# Shaping a minibinder for an Fe-S metabolism protein

The starting design is a 73-residue, three-helix minibinder that lays its third helix across a largely hydrophobic face of its target, an Fe-S metabolism associated domain-containing protein from a marine metagenome. Every structure and binding verdict here is computed from models, not measured.

Target (possibly a single domain): MDMARESTGLKENEQTEQNKIYGCTSQAWVVAKLAKDGTYQFRTDSDALIVKGLLNVLERIFNGHSSTEIRSVNGKTVLDSIGLDGSISNQRTNGFASAIQKIQQIAV

Starting binder: PNSEEEERRLAPRAISRLEEMMRKLDANPKVSEDEKRMVREAFELGKAMPDPQDAQFLFAAAAALIHFIKAKQ

Computed backbone of the complex, before any changes:
């Protein structure tokens, strides 16, 4: 048991279909805990190291926010704001949008 | 298919738009230094990624953080 030297990941019983982020080419998952102050703490994982690292960045961005704040972000609007609109389809922008949608589904 | 060519065009555009958004963020006194630093870190990670699709993900993450910060105002 050596969690101090690795990025936090999900246990096997957390890598379930309910926690899965669909729309990624790799398997990816997200779980959440609601803190007593009303903010969420997400943990993410993937079977691909690059995807795991990318999700880790998203995890840090969304952590510490309330459901209202998390739901205020529109993935399509975000992509449009930097010129990655829906007319351009690729694995990473689709995975980005899918991850945000899943996080928002969790943060009711 | 032109998918690779389209993807190569995206990084300079995303960088330029993010730089403008970050300039406005930096000028806003209601934004904390921690928030500004997180945006910068995601942006710099994106610029350092050798795979342009990975870079696009990180640029989108930086933009999402900026949208979060704006929504709190």
């Amino acid at each position: 048991m050596d969690m101090a030297r690795e990025s936090t990941g999900l246990k096997e019983n957390e890598q379930t279909e309910q926690n899965k982020i669909y729309g990624c080419t790799s398997q990816a998952w997200v779980v959440a805990k609601l803190a007593k102050d009303g903010t969420y703490q997400f943990r993410t994982d993937s079977d691909a190291l690059i995807v795991k690292g990318l999700l880790n960045v998203l995890e840090r961005i969304f952590n510490g926010h309330s459901s209202t704040e998390i739901r205020s972000v529109n993935g399509k609007t975000v992509l449009d704001s930097i010129g990655l609109d829906g007319s351009i389809s690729n694995q990473r922008t689709n995975g980005f949008a899918s991850a945000i949608q899943k996080i928002q589904q969790i943060a009711v | 298919p032109n998918s690779e060519e389209e993807e190569r065009r995206l990084a300079p555009r995303a960088i330029s738009r993010l730089e403008e958004m970050m300039r406005k963020l930096d000028a806003n006194p209601k934004v904390s230094e921690d928030e500004k630093r997180m945006v910068r870190e995601a942006f710099e990670l994106g610029k350092a990624m050798p795979d342009p699709q990975d870079a696009q993900f990180l640029f989108a993450a930086a933009a999402a953080l900026i949208h979060f910060i704006k929504a709190k105002q």

On helix 3, binder Phe57 rests against target Leu54, Leu58, Arg92 and Phe96, while binder Phe68 lies among target Ile61, Phe62, Glu69, Ile70 and Val73. Helix 1 covers target Ile82, with binder Arg17 hydrogen-bonding to the backbone of target Asp80. Binder Glu41 and Asp54 form salt bridges with target Arg60 and Arg92, respectively.

Each mutant adds binder substitutions to the reference, the leading design at that point, and replaces it only if predicted to bind better.

## Mutant 1

Is a mutant with arginine 17 to glutamine and alanine 61 to tryptophan predicted to outdo the reference?

Result: No, it is far weaker in the prediction, with no reliable placement. Binder Ala61 only grazes target Val57, Leu58, Ile61 and Phe96, but tryptophan may overfill that space. Replacing binder Arg17 also risks its backbone hydrogen bond.

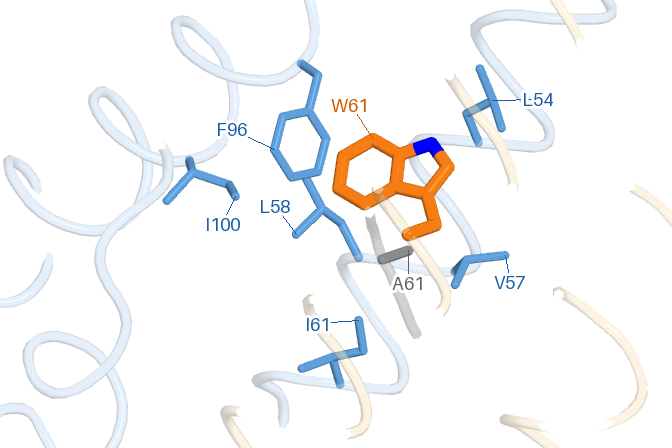
Alanine 61 to tryptophan near target Val57, Leu58, Ile61 and Phe96, with the old side chain gray, the new orange and the target blue. Throughout, dashed lines are the polar contacts of just the one model drawn; the text counts only contacts that most of the models share.

## Mutant 2

Do glutamate 7 to glutamine, phenylalanine 57 to arginine and alanine 63 to valine give tighter, looser or similar predicted binding?

Result: Much looser, and the complex is uncertain. Arginine would bring positive charge to a hydrophobic patch beside target Arg92, while valine might crowd target Ile82.

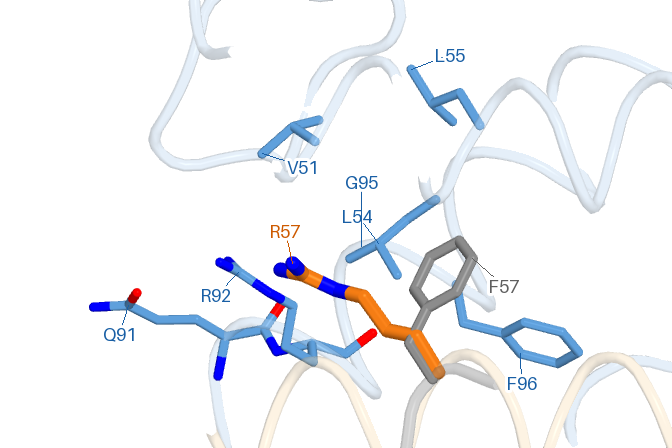
Phenylalanine 57 to arginine, overlaid on the earlier pose, near target Leu54, Arg92 and Phe96.

## Mutant 3

What would you expect from leucine 18 to tyrosine, aspartate 54 to glutamate and phenylalanine 57 to leucine?

Result: Expect much weaker binding. No trustworthy arrangement emerges, so the cause is unclear. The substitutions are fairly conservative, yet together they reshape the side chains meeting target Ile82, Arg92 and Phe96.

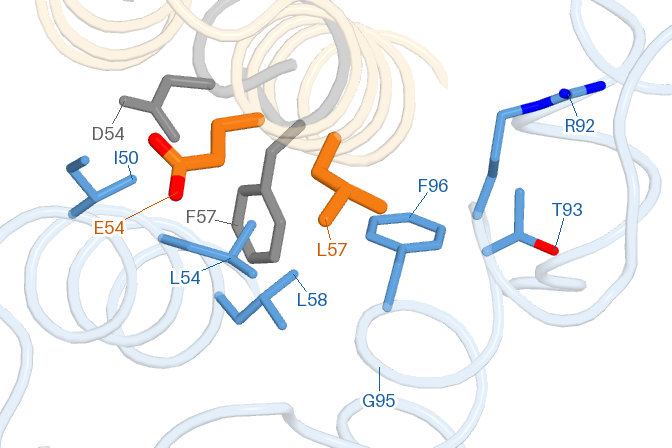
Phenylalanine 57 to leucine and aspartate 54 to glutamate near target Leu54, Arg92 and Phe96.

## Mutant 4

Which way does predicted affinity move with phenylalanine 59 to leucine and alanine 71 to serine?

Result: It stays about level, so the reference stands. Binder position 59 only brushes target Ile82 either way. Binder Ser71 gains a hydrogen bond to target Ser72, perhaps worth little at an edge where water competes.

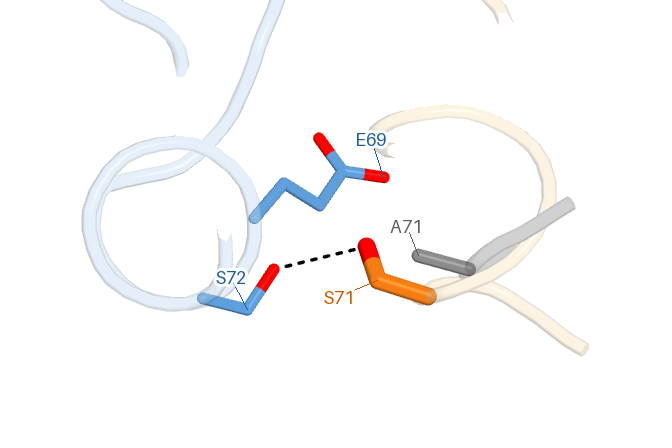
Alanine 71 to serine beside target Glu69 and Ser72.

## Mutant 5

Do methionine 21 to serine, aspartate 54 to leucine and alanine 61 to glutamate make a stronger predicted binder?

Result: No, a far weaker one, which cannot be placed reliably. Leucine cannot keep the salt bridge to target Arg92, and glutamate would put a charge among the hydrophobic groups around target Leu58.

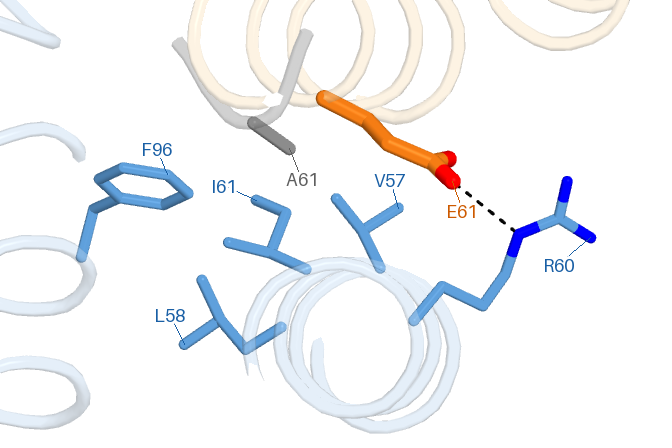
Alanine 61 to glutamate near target Val57, Leu58, Ile61 and Phe96.

## Mutant 6

What is the verdict on arginine 17 to serine, glutamine 56 to methionine and alanine 60 to glutamate?

Result: Much looser predicted binding. Binder Glu60 hydrogen-bonds to target Asn94 but lies against target Val78, Leu79 and Phe96, probably a costly place for a charge. Hydrogen bonds to target Asp80 and Asn90 disappear, as does the salt bridge to target Arg92, though binder Ser17 finds the backbone of target Ile82.

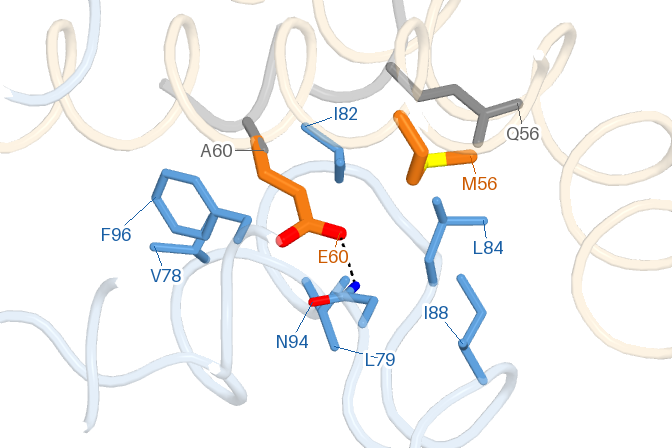
Alanine 60 to glutamate and glutamine 56 to methionine near target Val78, Leu79, Asn94 and Phe96.

## Mutant 7

What should follow from glutamate 41 to aspartate and alanine 63 to leucine?

Result: Expect far weaker binding, with the binder's position unresolved. The shorter aspartate may not reach target Arg60, and leucine may not fit where alanine sits against target Ile82.

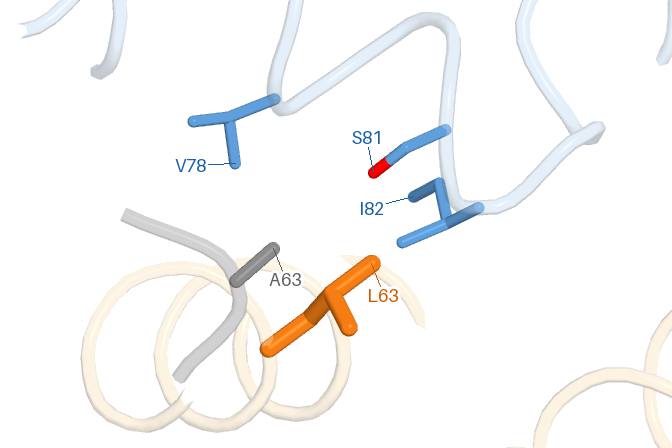
Alanine 63 to leucine near target Val78, Ser81 and Ile82.

## Mutant 8

Where do arginine 13 to glutamine, methionine 49 to glutamine and leucine 65 to alanine take predicted affinity?

Result: Upward, and this becomes the reference. Binder Gln49 makes a new contact with target Ile50, although Gln13 gives up the hydrogen bond to target Gly83 and Ala65 only skims target Ile61. Binder Phe57 trades target Leu58 for Ile50 and Val51, suggesting that a smaller side chain at 65 may let helix 3 settle differently.

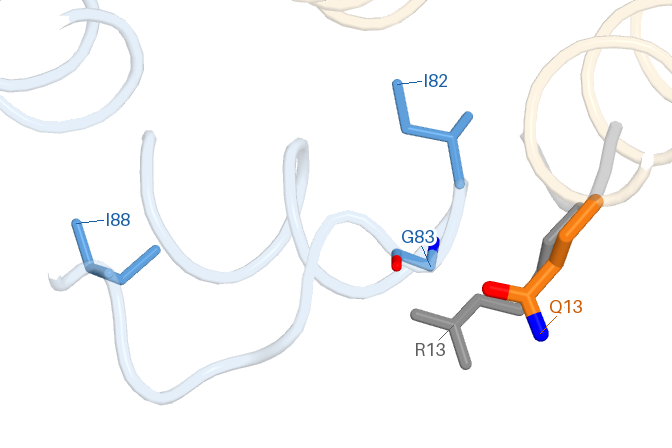
Arginine 13 to glutamine near target Ile82, Gly83 and Ile88.

## Mutant 9

Is predicted binding stronger with arginine 17 to glutamine and alanine 42 to valine?

Result: No, weaker. Binder Val42 makes fuller contact with target Val57, but Gln17, while still touching target Ile82, loses the hydrogen bond to target Asp80. That loss plausibly outweighs the added packing.

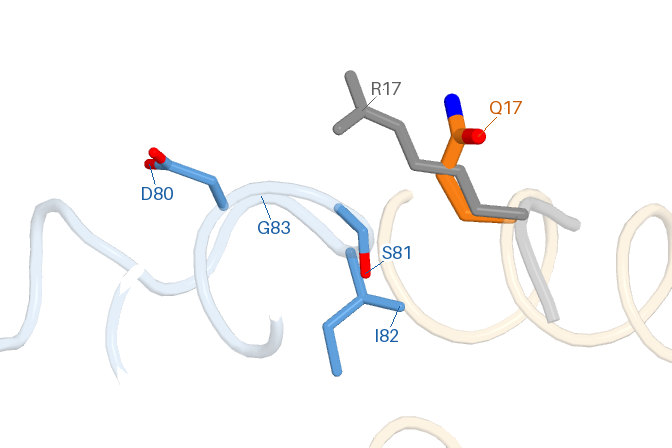
Arginine 17 to glutamine beside target Asp80, Ser81 and Ile82.

## Mutant 10

Is the modelled binding tighter, looser or unchanged with phenylalanine 57 to methionine and alanine 61 to glycine?

Result: Tighter, and both carry forward. Binder Met57 keeps target Ile50, Val51, Leu54 and Arg92, exchanging Phe96 for Gly95. Binder Gly61 touches target Leu54 and Val57 more lightly than alanine does. A flexible chain and less bulk may ease the fit, though their effects cannot be separated.

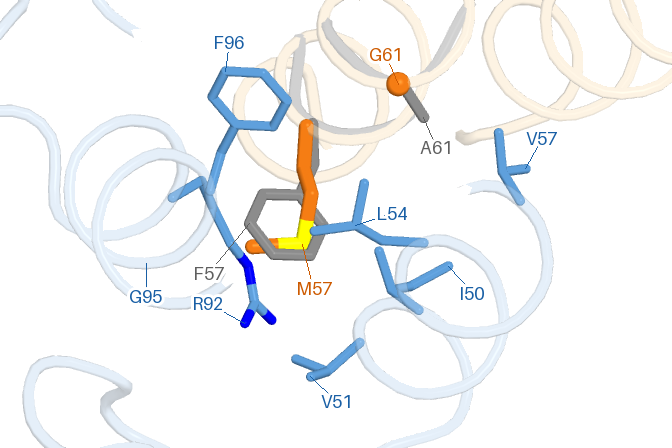
Phenylalanine 57 to methionine and alanine 61 to glycine near target Val51, Leu54, Val57 and Gly95.

## Mutant 11

What would you expect of arginine 17 to threonine and glycine 61 to tyrosine?

Result: Expect much weaker binding. Binder Tyr61 presses against target Leu54, Leu58 and Phe96, while Met57 loses target Ile50, Val51 and Gly95, as though the ring props the helix away. Binder Thr17 also lacks the bond to target Asp80.

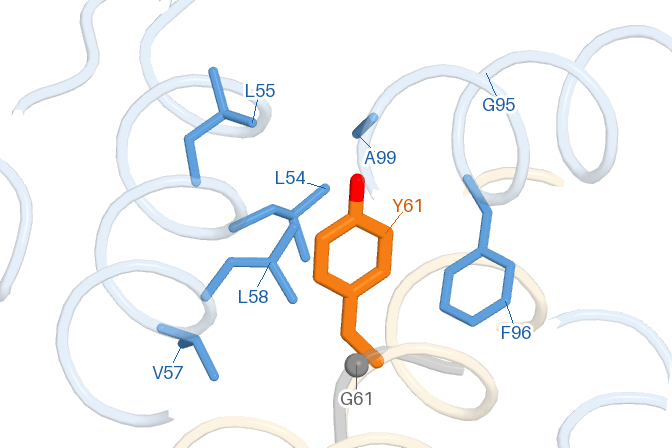
Glycine 61 to tyrosine among target Leu54, Leu58 and Phe96.

## Mutant 12

How does predicted affinity shift with alanine 14 to valine, methionine 38 to glutamate and methionine 57 to phenylalanine?

Result: Downward. Binder Glu38 gains a salt bridge to target Arg60 but loses target Ile61, and Phe57 swaps target Gly95 for Phe96. Binder Val14 leans on target Ile82 and Leu84, possibly displacing nearby Arg17, whose hydrogen bond disappears.

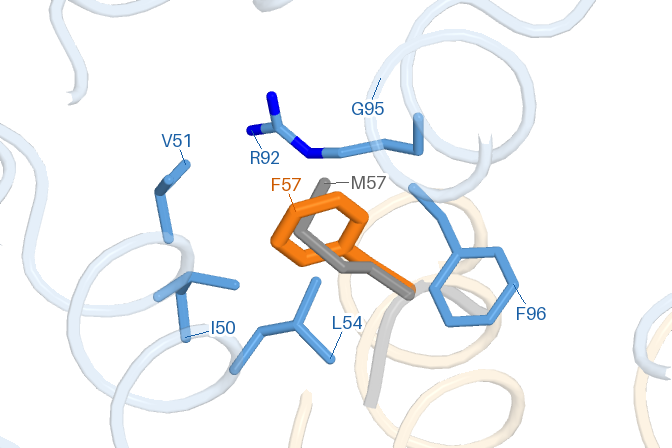
Methionine 57 to phenylalanine near target Leu54, Arg92, Gly95 and Phe96.

## Mutant 13

Do glutamine 53 to asparagine, alanine 65 to methionine and lysine 72 to tyrosine strengthen predicted binding?

Result: No, they weaken it greatly. Binder Asn53 no longer reaches target Asn90, and Tyr72 meets target Glu69 instead of His65. Binder Met65 contacts target Val57 and Ile61, perhaps crowding out Met38, which loses target Ile61. The hydrogen bond from binder Gln56 also goes.

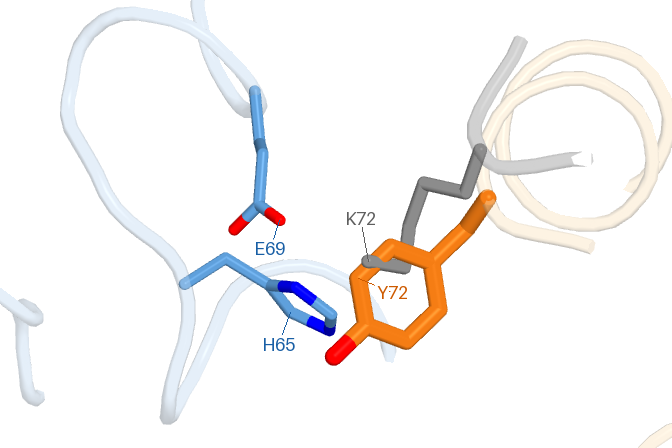
Lysine 72 to tyrosine near target His65 and Glu69.

## Mutant 14

How would you judge methionine 57 to glutamine, alanine 63 to isoleucine and alanine 65 to proline?

Result: Much looser in the prediction, and the binder shifts. Its polar Gln57 retains only target Arg92, and hydrogen bonds to target Asp80 and Asn90 vanish. Proline may distort helix 3, while isoleucine may crowd target Ile82.

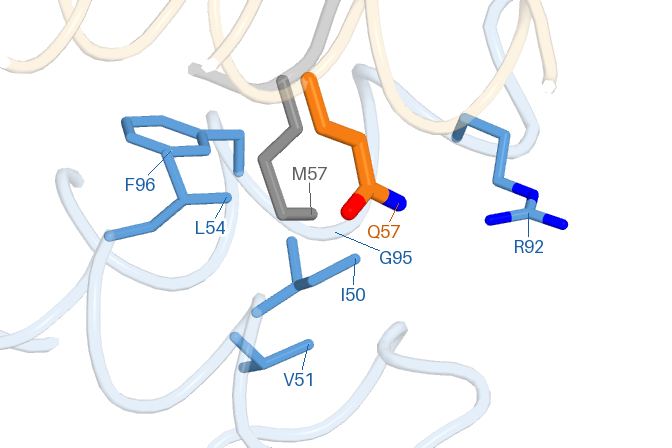
Methionine 57 to glutamine near target Val51, Leu54 and Arg92.

## Mutant 15

What do you anticipate from arginine 17 to lysine, leucine 58 to phenylalanine and alanine 60 to leucine?

Result: Expect weaker binding. Binder Phe58 adds target Gly53 and Val57, and Leu60 adds target Leu79, Ile82 and Leu84. Yet binder Met57 loses target Val51 and Gly95, so the bulk may disturb the fit. Lysine keeps arginine's charge but not its bond to target Asp80.

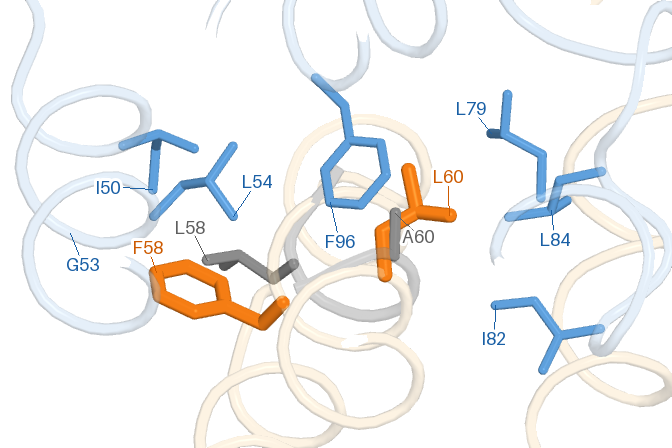
Alanine 60 to leucine and leucine 58 to phenylalanine near target Ile50, Gly53, Leu79 and Phe96.

## Mutant 16

In which direction do arginine 17 to methionine and phenylalanine 68 to asparagine move predicted affinity?

Result: Sharply downward. Binder Asn68 hydrogen-bonds to the backbone of target Ile61 but leaves target Phe62, His65, Glu69 and Val73, probably emptying a pocket suited to the ring. Binder Met17 cannot maintain the bond to target Asp80.

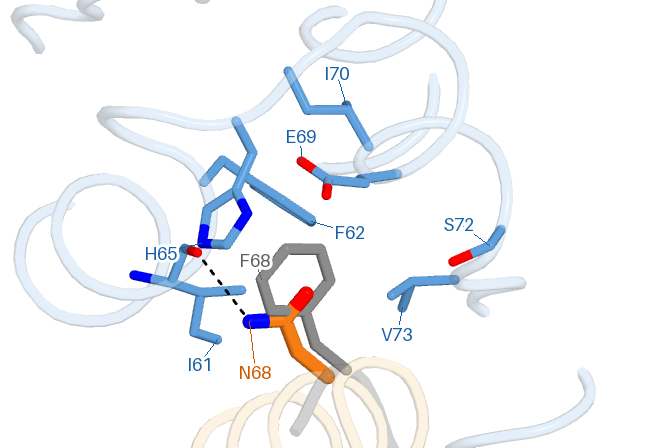
Phenylalanine 68 to asparagine among target Ile61, Phe62, His65, Glu69 and Val73.

## Mutant 17

Is a mutant with arginine 17 to tyrosine, glutamate 41 to lysine and glutamine 49 to valine a stronger predicted binder?

Result: No, weaker. Charge reversal at binder position 41 removes the salt bridge to target Arg60, and Val49 only grazes target Ile50. Binder Tyr17 lies on target Ser81 and Ile82 without bonding to Asp80, while binder Leu18 and Ala63 lose target Ile82.

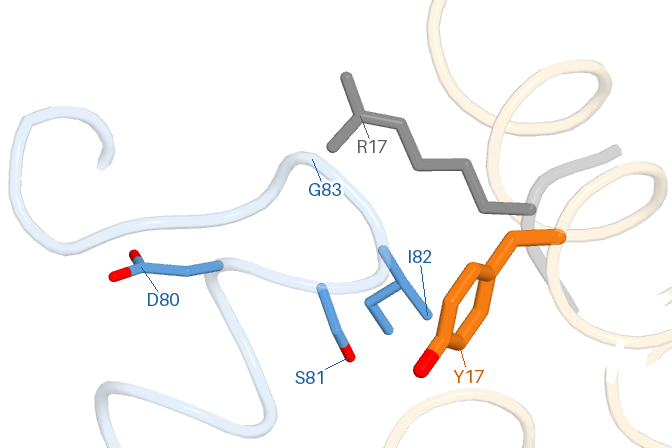
Arginine 17 to tyrosine beside target Asp80, Ser81 and Ile82.

## Mutant 18

Do asparagine 2 to serine, proline 12 to alanine and arginine 37 to glutamine tighten, loosen or preserve predicted binding?

Result: They tighten it, and all carry forward. None of these positions holds a steady target contact before or after, so direct contacts do not explain the gain. Removing proline may steady helix 1, where binder Gln13 now hydrogen-bonds to the backbone of target Gly83. Binder Leu58 also gains target Leu54, while Met57 loses target Ile50.

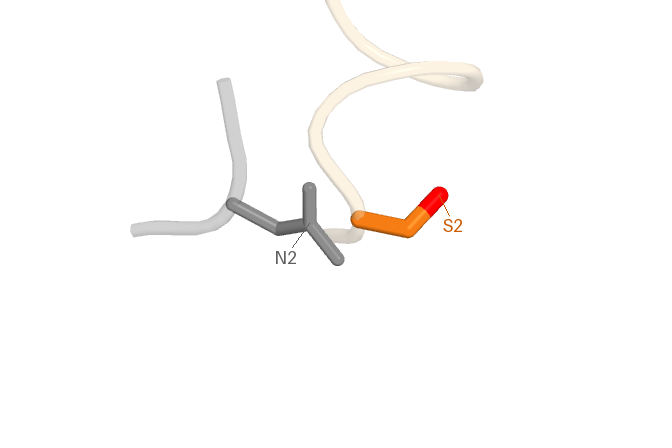
Asparagine 2 to serine, with the old binder overlaid on the new pose and no target residue near enough to draw.

## The final design

Mutant 18 is the best overall, combining the substitutions of mutants 8, 10 and 18. It has a confidently modelled interface and is predicted to bind far better than the start.

Final binder: PSSEEEERRLAAQAISRLEEMMRKLDANPKVSEDEKQMVREAFELGKAQPDPQDAQMLFAGAAAAIHFIKAKQ

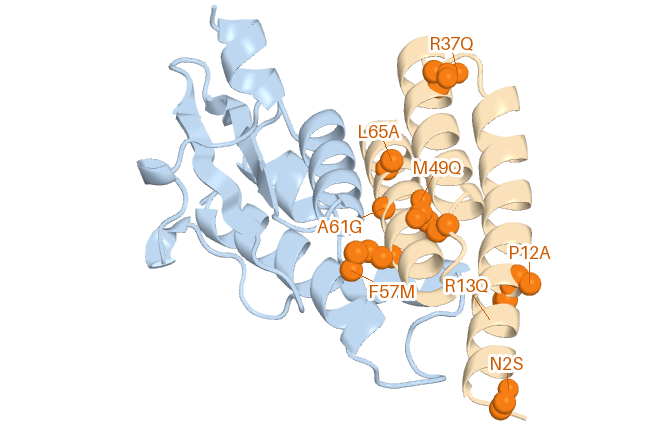
The final complex, with the target pale blue, the binder pale orange and side chains differing from the start as orange spheres.

## What this target wants

Every mutant combines substitutions, so these preferences are inferences. The predictions favor a close-fitting helix 3 with hydrophobic anchors: binder Met57 against target Val51 and Leu54, and binder Phe68 beside target Ile61, Phe62 and Val73. Between them, they favor small binder residues: alanine at 60, 63 and 65, and glycine at 61.

Around this core, they favor binder Arg17 and Gln13 bonding to the backbone of target Asp80 and Gly83, and binder Glu41 paired with target Arg60. The leading designs also keep binder Met38 against target Ile61 and binder Gln49 against target Ile50.

The predictions disfavor replacing binder Arg17, adding bulk or charge at binder positions 60 and 61, enlarging position 63, and putting polar residues at 57 or 68. Extra contacts seem to offer little when they disturb the existing fit.